Designing a nanobody against a DUF6597 protein

This site on a DUF6597 domain-containing protein from Bacteroidota poses a mixed chemical problem: nonpolar side chains lie among acidic groups and exposed backbone. A binder has to cover greasy surface while compensating polar groups for the water they lose. All structures and outcomes here are computed, not measured.

Target sequence: MSKYQISYLSKRPLARLNPLIESIWMVTNDAEQSIDGIILPDGKIDLFLFLDEQDHFEIFISGICDEPIRKPAFPKSRMFAVSFYPTAAEYLFKQSFADLRNKRHVFETHFIGFAKRI

Starting nanobody: QVQLVESGGGLVQAGGSLRLSCAASGFTLSNALVWWYRQAPGKEREWVAAIYTGNGSTWYADSVKGRFTISRDNAKNTVYLQMNSLKPEDTAVYYCNVDLGPGRYLYDDYWGQGTQVTVSA

Co-folded model of the target and the binder:
């Protein structure tokens, strides 16, 4: 059916987290080629964690999106996502995400490197 | 064997209407992002409308807003493009394109063969 070696997993959060987190999901590309994909908008704040087998590690946050977002699945990589309800994300991260509507913020390389090493 | 078949193209006078259909077979349009693209001679292919079949959300290019309407009939496994107030600049081959995948990540895509729309002045 699918012509690609992509896997998708989705889990509901623990019940007490339901008011804060809508879903936790992961995309894995086991292929040697990049695959162009689209993330469907859901009106949430998404925290993404990207990993590949060359120890490239990125964390980024996407604001509220009302358009489909083109996001490649790079070769031999995984992308984890936590989809927060917007008010919960603002509470947990102590900031507004209004200026990130249909945008994303990649954390600084220094910060990402520090987090990867811990 | 995934197939997309467009139909409903033809010749129409400016100001007229046409309804395009994109019928899917070999898969179900239950969680799909369906696009209509068009390509005029000498121009790059451009999207004009999209619909997410899971919840019916729609998107339109500025050039067609208020004139074109995309819709779905999940029971018939078909997506429609109603084109009203047609202009000569709408002349193009119209293509149906589908992105498929589980959940929120759609990565498997298919194209139809296209249907010609010609709008005479």
């Amino acid at each position: 059916m699918s012509k690609y070696q992509i896997s998708y997993l989705s889990k509901r959060p623990l019940a007490r987290l339901n008011p804060l987190i809508e879903s936790i999901w992961m995309v894995t590309n086991d292929a040697e080629q990049s695959i162009d994909g689209i993330i469907l908008p859901d009106g949430k704040i998404d925290l993404f964690l990207f990993l590949d087998e060359q120890d490239h590690f990125e964390i980024f946050i996407s604001g509220i999106c009302d358009e489909p977002i083109r996001k490649p699945a790079f070769p031999k990589s995984r992308m984890f996502a936590v989809s927060f309800y917007p008010t919960a994300a603002e509470y947990l991260f102590k900031q507004s995400f209004a200026d990130l509507r249909n945008k994303r913020h990649v954390f600084e390389t220094h910060f990402i490197g520090f987090a990867k090493r811990i | 064997q995934v197939q997309l078949v467009e139909s409903g193209g033809g010749l129409v006078q400016a100001g007229g209407s046409l309804r395009l259909s994109c019928a899917a077979s070999g898969f179900t349009l239950s969680n799909a992002l369906v696009w209509w693209y068009r390509q005029a001679p000498g121009k790059e292919r451009e999207w004009v409308a999209a619909i997410y079949t899971g919840n019916g959300s729609t998107w339109y290019a500025d050039s067609v807003k208020g004139r074109f309407t995309i819709s779905r009939d999940n029971a018939k496994n078909t997506v429609y493009l109603q084109m009203n107030s047609l202009k000569p600049e709408d002349t193009a081959v119209y293509y149906c394109n589908v992105d498929l995948g589980p959940g929120r990540y759609l990565y498997d895509d298919y194209w139809g063969q296209g249907t010609q729309v010609t709008v005479s002045a």

Numbering runs sequentially along each chain, without an antibody scheme. Each mutant is built on, and compared with, the baseline, meaning the best design so far.

In the binder's CDR3 loop, Leu106 lies against target Leu40 and pairs backbones with target Ile38. What does Leu106His do?

Prediction: Predicted binding is far weaker. No reliable pose emerges, so contacts cannot explain the loss, though histidine may be too polar here.

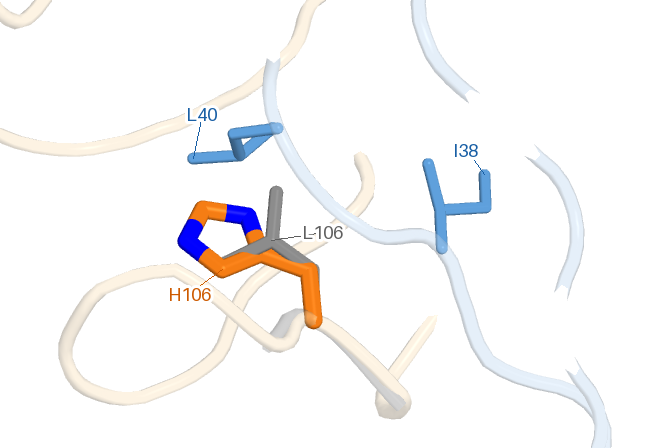
Leu106His beside target Ile38 and Leu40, with the old side chain gray, the new one orange and target residues blue. Here and below, any dashes link polar atoms that lie close in one sampled model; the text counts only contacts that most of the models share.

Binder Gly56, in CDR2, has no stable target contact, while the backbone of CDR3's Asp109 hydrogen-bonds to target Lys3. How does Gly56Asp with Asp109Ser fare?

Prediction: This mutant is a better predicted binder and becomes the baseline. Asp56 finds no steady partner, Ser109 only grazes target Lys3, and binder Trp35 gains packing against target Ile38. These contacts do not clearly explain the gain, and neither swap can be credited alone.

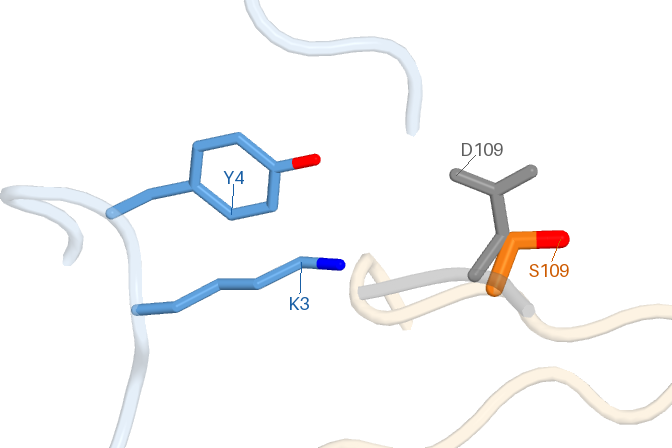
Asp109Ser with target Lys3 and Tyr4.

CDR3's Arg104 forms salt bridges with target Asp42 and Asp46, hydrogen-bonds to Tyr8, Leu40 and Ser83, and rests against Trp25. Binder Tyr105 nestles among target residues including Val27, Gly37 and Ile39, and hydrogen-bonds to the backbone of Lys71 and Ala73. What follows from Arg104His with Tyr105Phe?

Prediction: The predicted effect is strongly negative. His104 loses the salt bridges and the Ser83 bond, while Phe105 loses the hydrogen bonds and some packing. A short, mostly neutral histidine probably serves the acids poorly, but this mutant cannot separate the swaps.

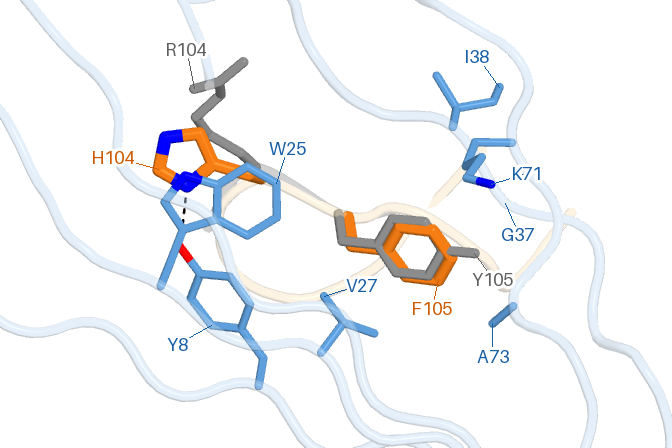
Arg104His and Tyr105Phe with target Tyr8, Trp25, Val27, Lys71 and Ala73.

CDR3's Pro102 touches target Tyr8, and binder Leu106 still meets target Leu40. What about Pro102Ile with Leu106Tyr?

Prediction: Predicted binding is stronger, and both swaps enter the baseline. The new residues keep the same partners, while binder Tyr107 gains target Ile35 and binder Tyr105 leaves target Tyr8. Better nonpolar coverage is plausible, from either swap or both.

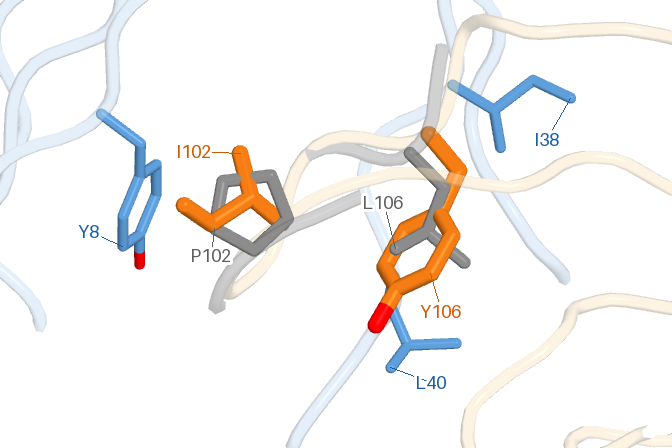
Pro102Ile and Leu106Tyr with target Tyr8, Ile38 and Leu40.

Binder Tyr106 now covers target Leu40 and holds the backbone bond to Ile38. How does Tyr106Ser compare?

Prediction: It is a far poorer predicted binder. Its placement is uncertain, but small, polar serine presumably offers Leu40 too little surface.

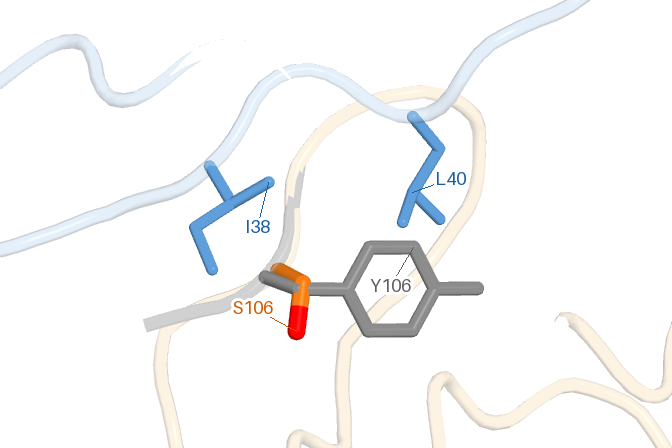
Tyr106Ser beside target Ile38 and Leu40.

CDR3's Asp99 sits against target Ile38. What does Asp99Asn change?

Prediction: The predicted effect is positive, and the swap joins the baseline. Asn99 only brushes Ile38, so added packing is not the explanation. Removing a charge beside nonpolar surface may lower the cost of shedding water.

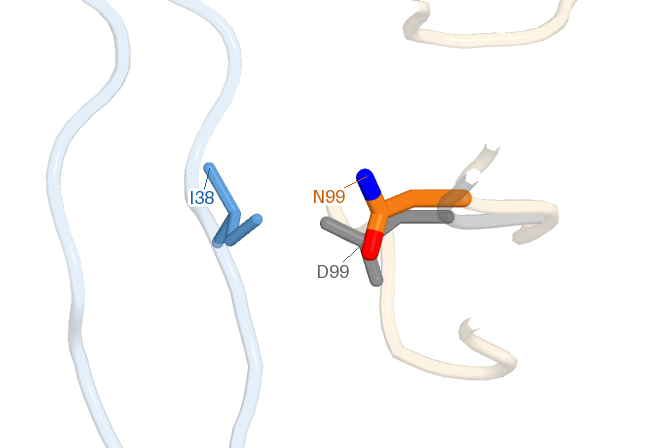
Asp99Asn beside target Ile38.

Binder Tyr105 contacts target Ile6, Val27, Gly37, Ile38, Ile39 and Ala73, and bonds to the Lys71 and Ala73 backbone. What happens with Tyr105Trp?

Prediction: Predicted binding is much weaker. Trp105 reaches target Ile35 but loses Ile38, Ile39 and the hydrogen bonds, and binder Trp59 loses target Asp66. The larger ring probably fits this pocket badly.

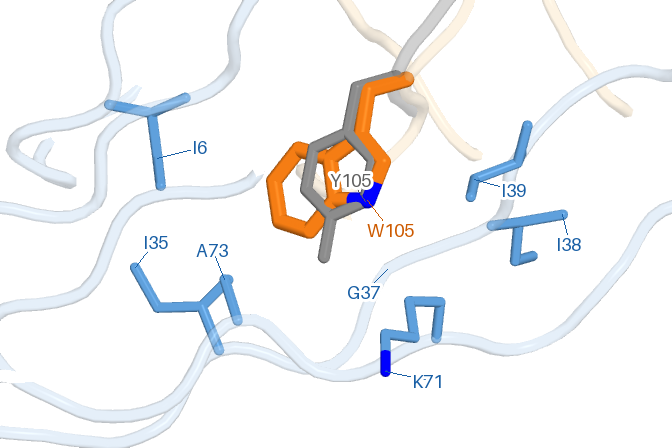
Tyr105Trp among target Ile6, Ile35, Ile38, Ile39, Lys71 and Ala73.

CDR3's Gly103 skims target Tyr8 and Leu40, and binder Arg104 engages target Asp42 and Asp46. How does Gly103Ser with Arg104Gln fare?

Prediction: This is a much poorer predicted binder. Ser103 gains a hydrogen bond to Tyr8, but Gln104 retains only its packing against target Trp25 and its backbone pairing with Leu40. The lost positive charge is a likely cause, though the serine may contribute.

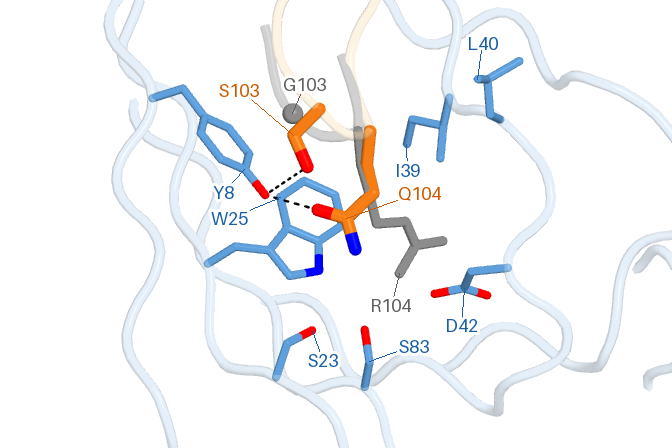
Gly103Ser and Arg104Gln with target Tyr8, Trp25, Leu40, Asp42 and Ser83.

The hydroxyl of binder Tyr105 bonds to the target backbone at Lys71 and Ala73. What does Tyr105Phe do alone?

Prediction: Predicted binding is essentially unchanged, and the baseline keeps tyrosine. Phe105 lacks those bonds but still meets target Ile6, Val27, Gly37 and Ala73. Ring fit therefore seems to matter more than the hydroxyl, which points to Arg104His as the main liability in the earlier pairing.

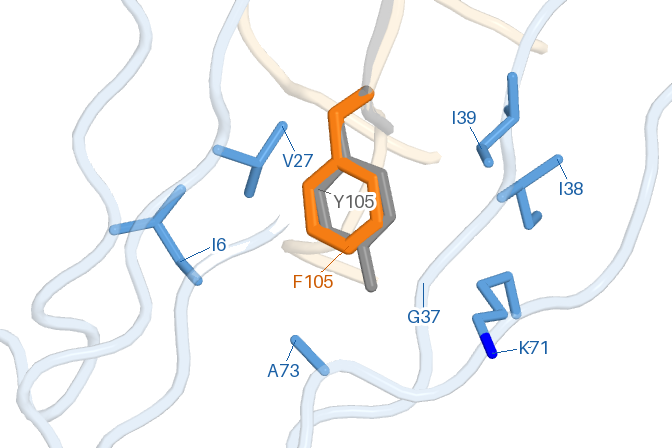
Tyr105Phe among target Ile6, Val27, Gly37, Lys71 and Ala73.

CDR2's Trp59 spreads across target Pro41, Asp66, Glu67 and Pro68. What is the effect of Trp59Lys?

Prediction: The predicted effect is sharply negative. Lys59 hardly reaches the two acids, and binder Leu33, Tyr37 and Trp47 lose their contacts with target Pro68, Arg70 and Glu67, respectively. A complementary charge apparently cannot replace a broad ring.

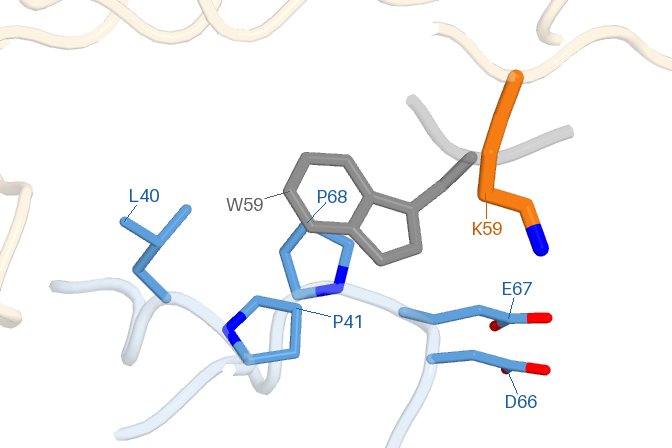
Trp59Lys with target Pro41, Asp66, Glu67 and Pro68.

Binder Arg104 pairs with the target's aspartates, while binder Tyr106 leans on target Leu40. What comes of Arg104His with Tyr106Glu?

Prediction: Predicted binding is far weaker, with no dependable pose to inspect. Removing a cation near acids and adding an anion near leucine could both be costly.

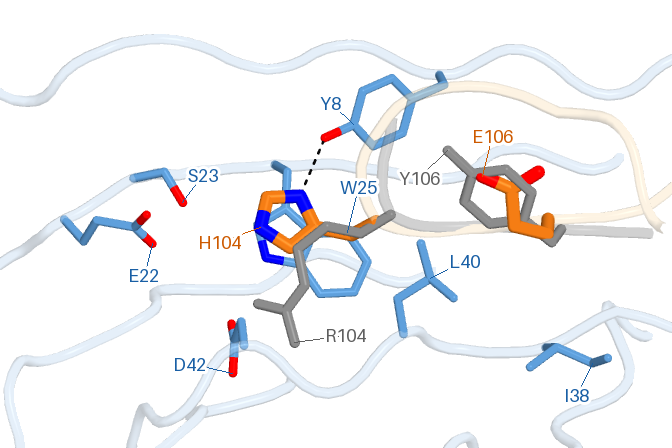
Arg104His and Tyr106Glu with target Tyr8, Trp25, Ile38, Leu40 and Asp42.

Binder Tyr106 meets target Ile38 through its backbone and also contacts Leu40. How does Tyr106Arg compare?

Prediction: The mutant is a poorer predicted binder. Arg106 preserves both contacts, although binder Trp59 loses target Asp66. Arginine's hydrocarbon stem may only partly replace the ring's nonpolar surface.

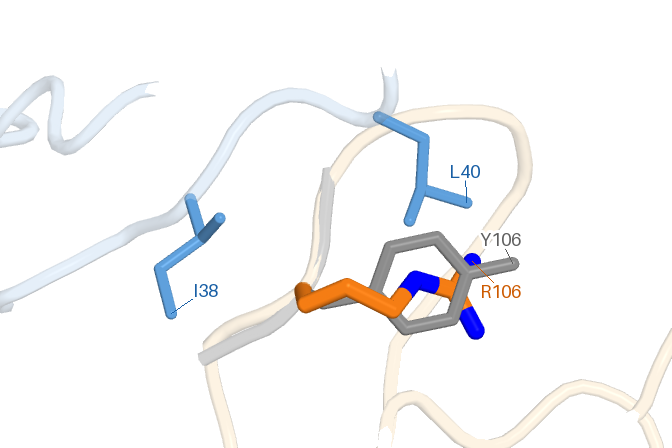
Tyr106Arg beside target Ile38 and Leu40.

CDR2's Tyr52 rests on target Leu40, and binder Gly103 lightly contacts target Tyr8 and Leu40. What about Tyr52Gly with Gly103Gln?

Prediction: Together they have a large negative predicted effect. Gln103 settles against Tyr8, but Gly52 makes no lasting contact and binder Arg104 loses its backbone bond to Tyr8. Uncovering Leu40, disturbing CDR3, or both may be responsible.

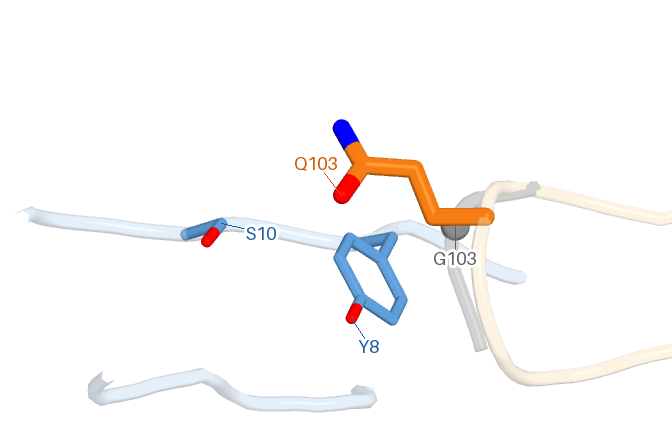
Gly103Gln near target Tyr8 and Ser10.

Binder Trp59 covers target Pro41 and the loop from Asp66 to Pro68. What does Trp59Met do?

Prediction: Predicted binding is much weaker. Met59 holds only Glu67 and Pro68, and binder Trp47 loses target Glu67. Taken with the lysine result, this suggests that the patch needs a wide, flat surface beyond mere hydrophobicity.

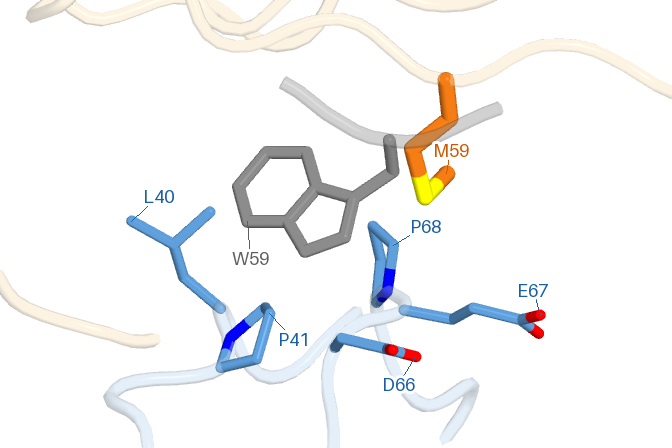
Trp59Met with target Pro41, Asp66, Glu67 and Pro68.

With binder Tyr106 bonded to target Ile38 and lying against Leu40, what follows from Tyr106Val?

Prediction: The predicted effect is negative. Val106 keeps the backbone bond and touches both residues, but binder Trp35 loses Ile38. A short, branched side chain may cover this surface less well.

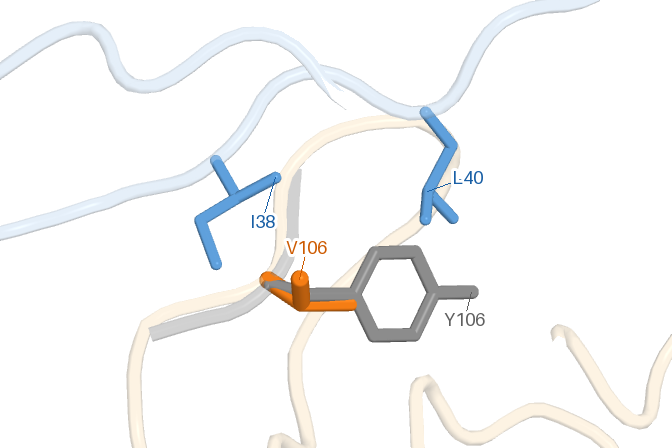
Tyr106Val beside target Ile38 and Leu40.

Binder Asn99 grazes target Ile38, and binder Tyr105 fills the pocket around target Val27 and Ile39. How does Asn99Gln with Tyr105Lys fare?

Prediction: The result is a far poorer predicted binder that cannot be placed with confidence. A charge in the nonpolar pocket is a plausible cause, though neither swap is tested alone.

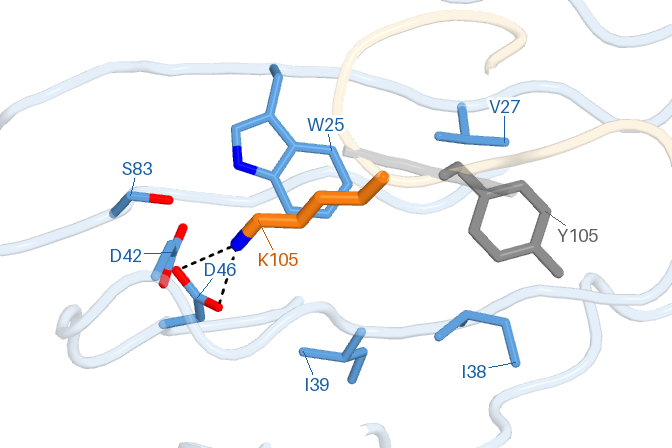
Tyr105Lys with target Trp25, Val27, Ile39, Asp42 and Asp46.

The best design carries Gly56Asp, Asp99Asn, Pro102Ile, Leu106Tyr and Asp109Ser. It is a far better predicted binder than the starting nanobody, and its interface is modelled with confidence.

Final sequence: QVQLVESGGGLVQAGGSLRLSCAASGFTLSNALVWWYRQAPGKEREWVAAIYTGNDSTWYADSVKGRFTISRDNAKNTVYLQMNSLKPEDTAVYYCNVNLGIGRYYYDSYWGQGTQVTVSA

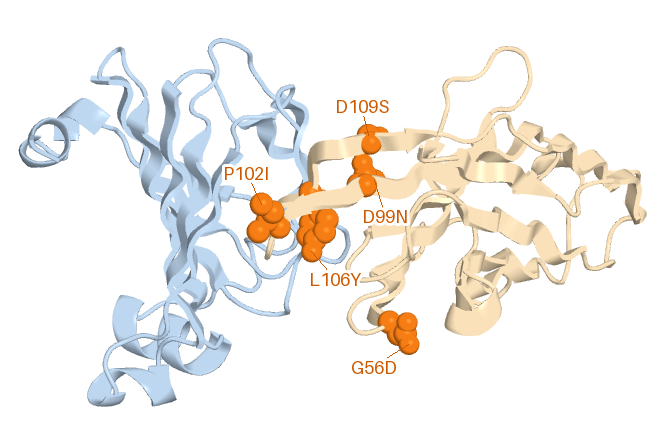
The final complex, with the target pale blue, the binder pale orange and side chains that differ from the start as orange spheres.

The predictions favor a CDR3 that pairs its backbone with target Ile38 and Leu40 and presents three kinds of side chain. Binder position 104 appears to need arginine for target Asp42 and Asp46, although it is only ever replaced alongside another swap. Position 105 suits tyrosine or phenylalanine. Position 106 suits a sizeable, uncharged, largely nonpolar residue, with tyrosine doing best in company with Ile102.

Elsewhere on the binder, they favor tryptophan at 59 and neutral asparagine over aspartate at 99, and they tentatively support keeping Tyr52 and Gly103. They disfavor tryptophan and probably lysine at 105, small, strongly polar or charged residues at 106, and flexible chains in place of the ring at 59.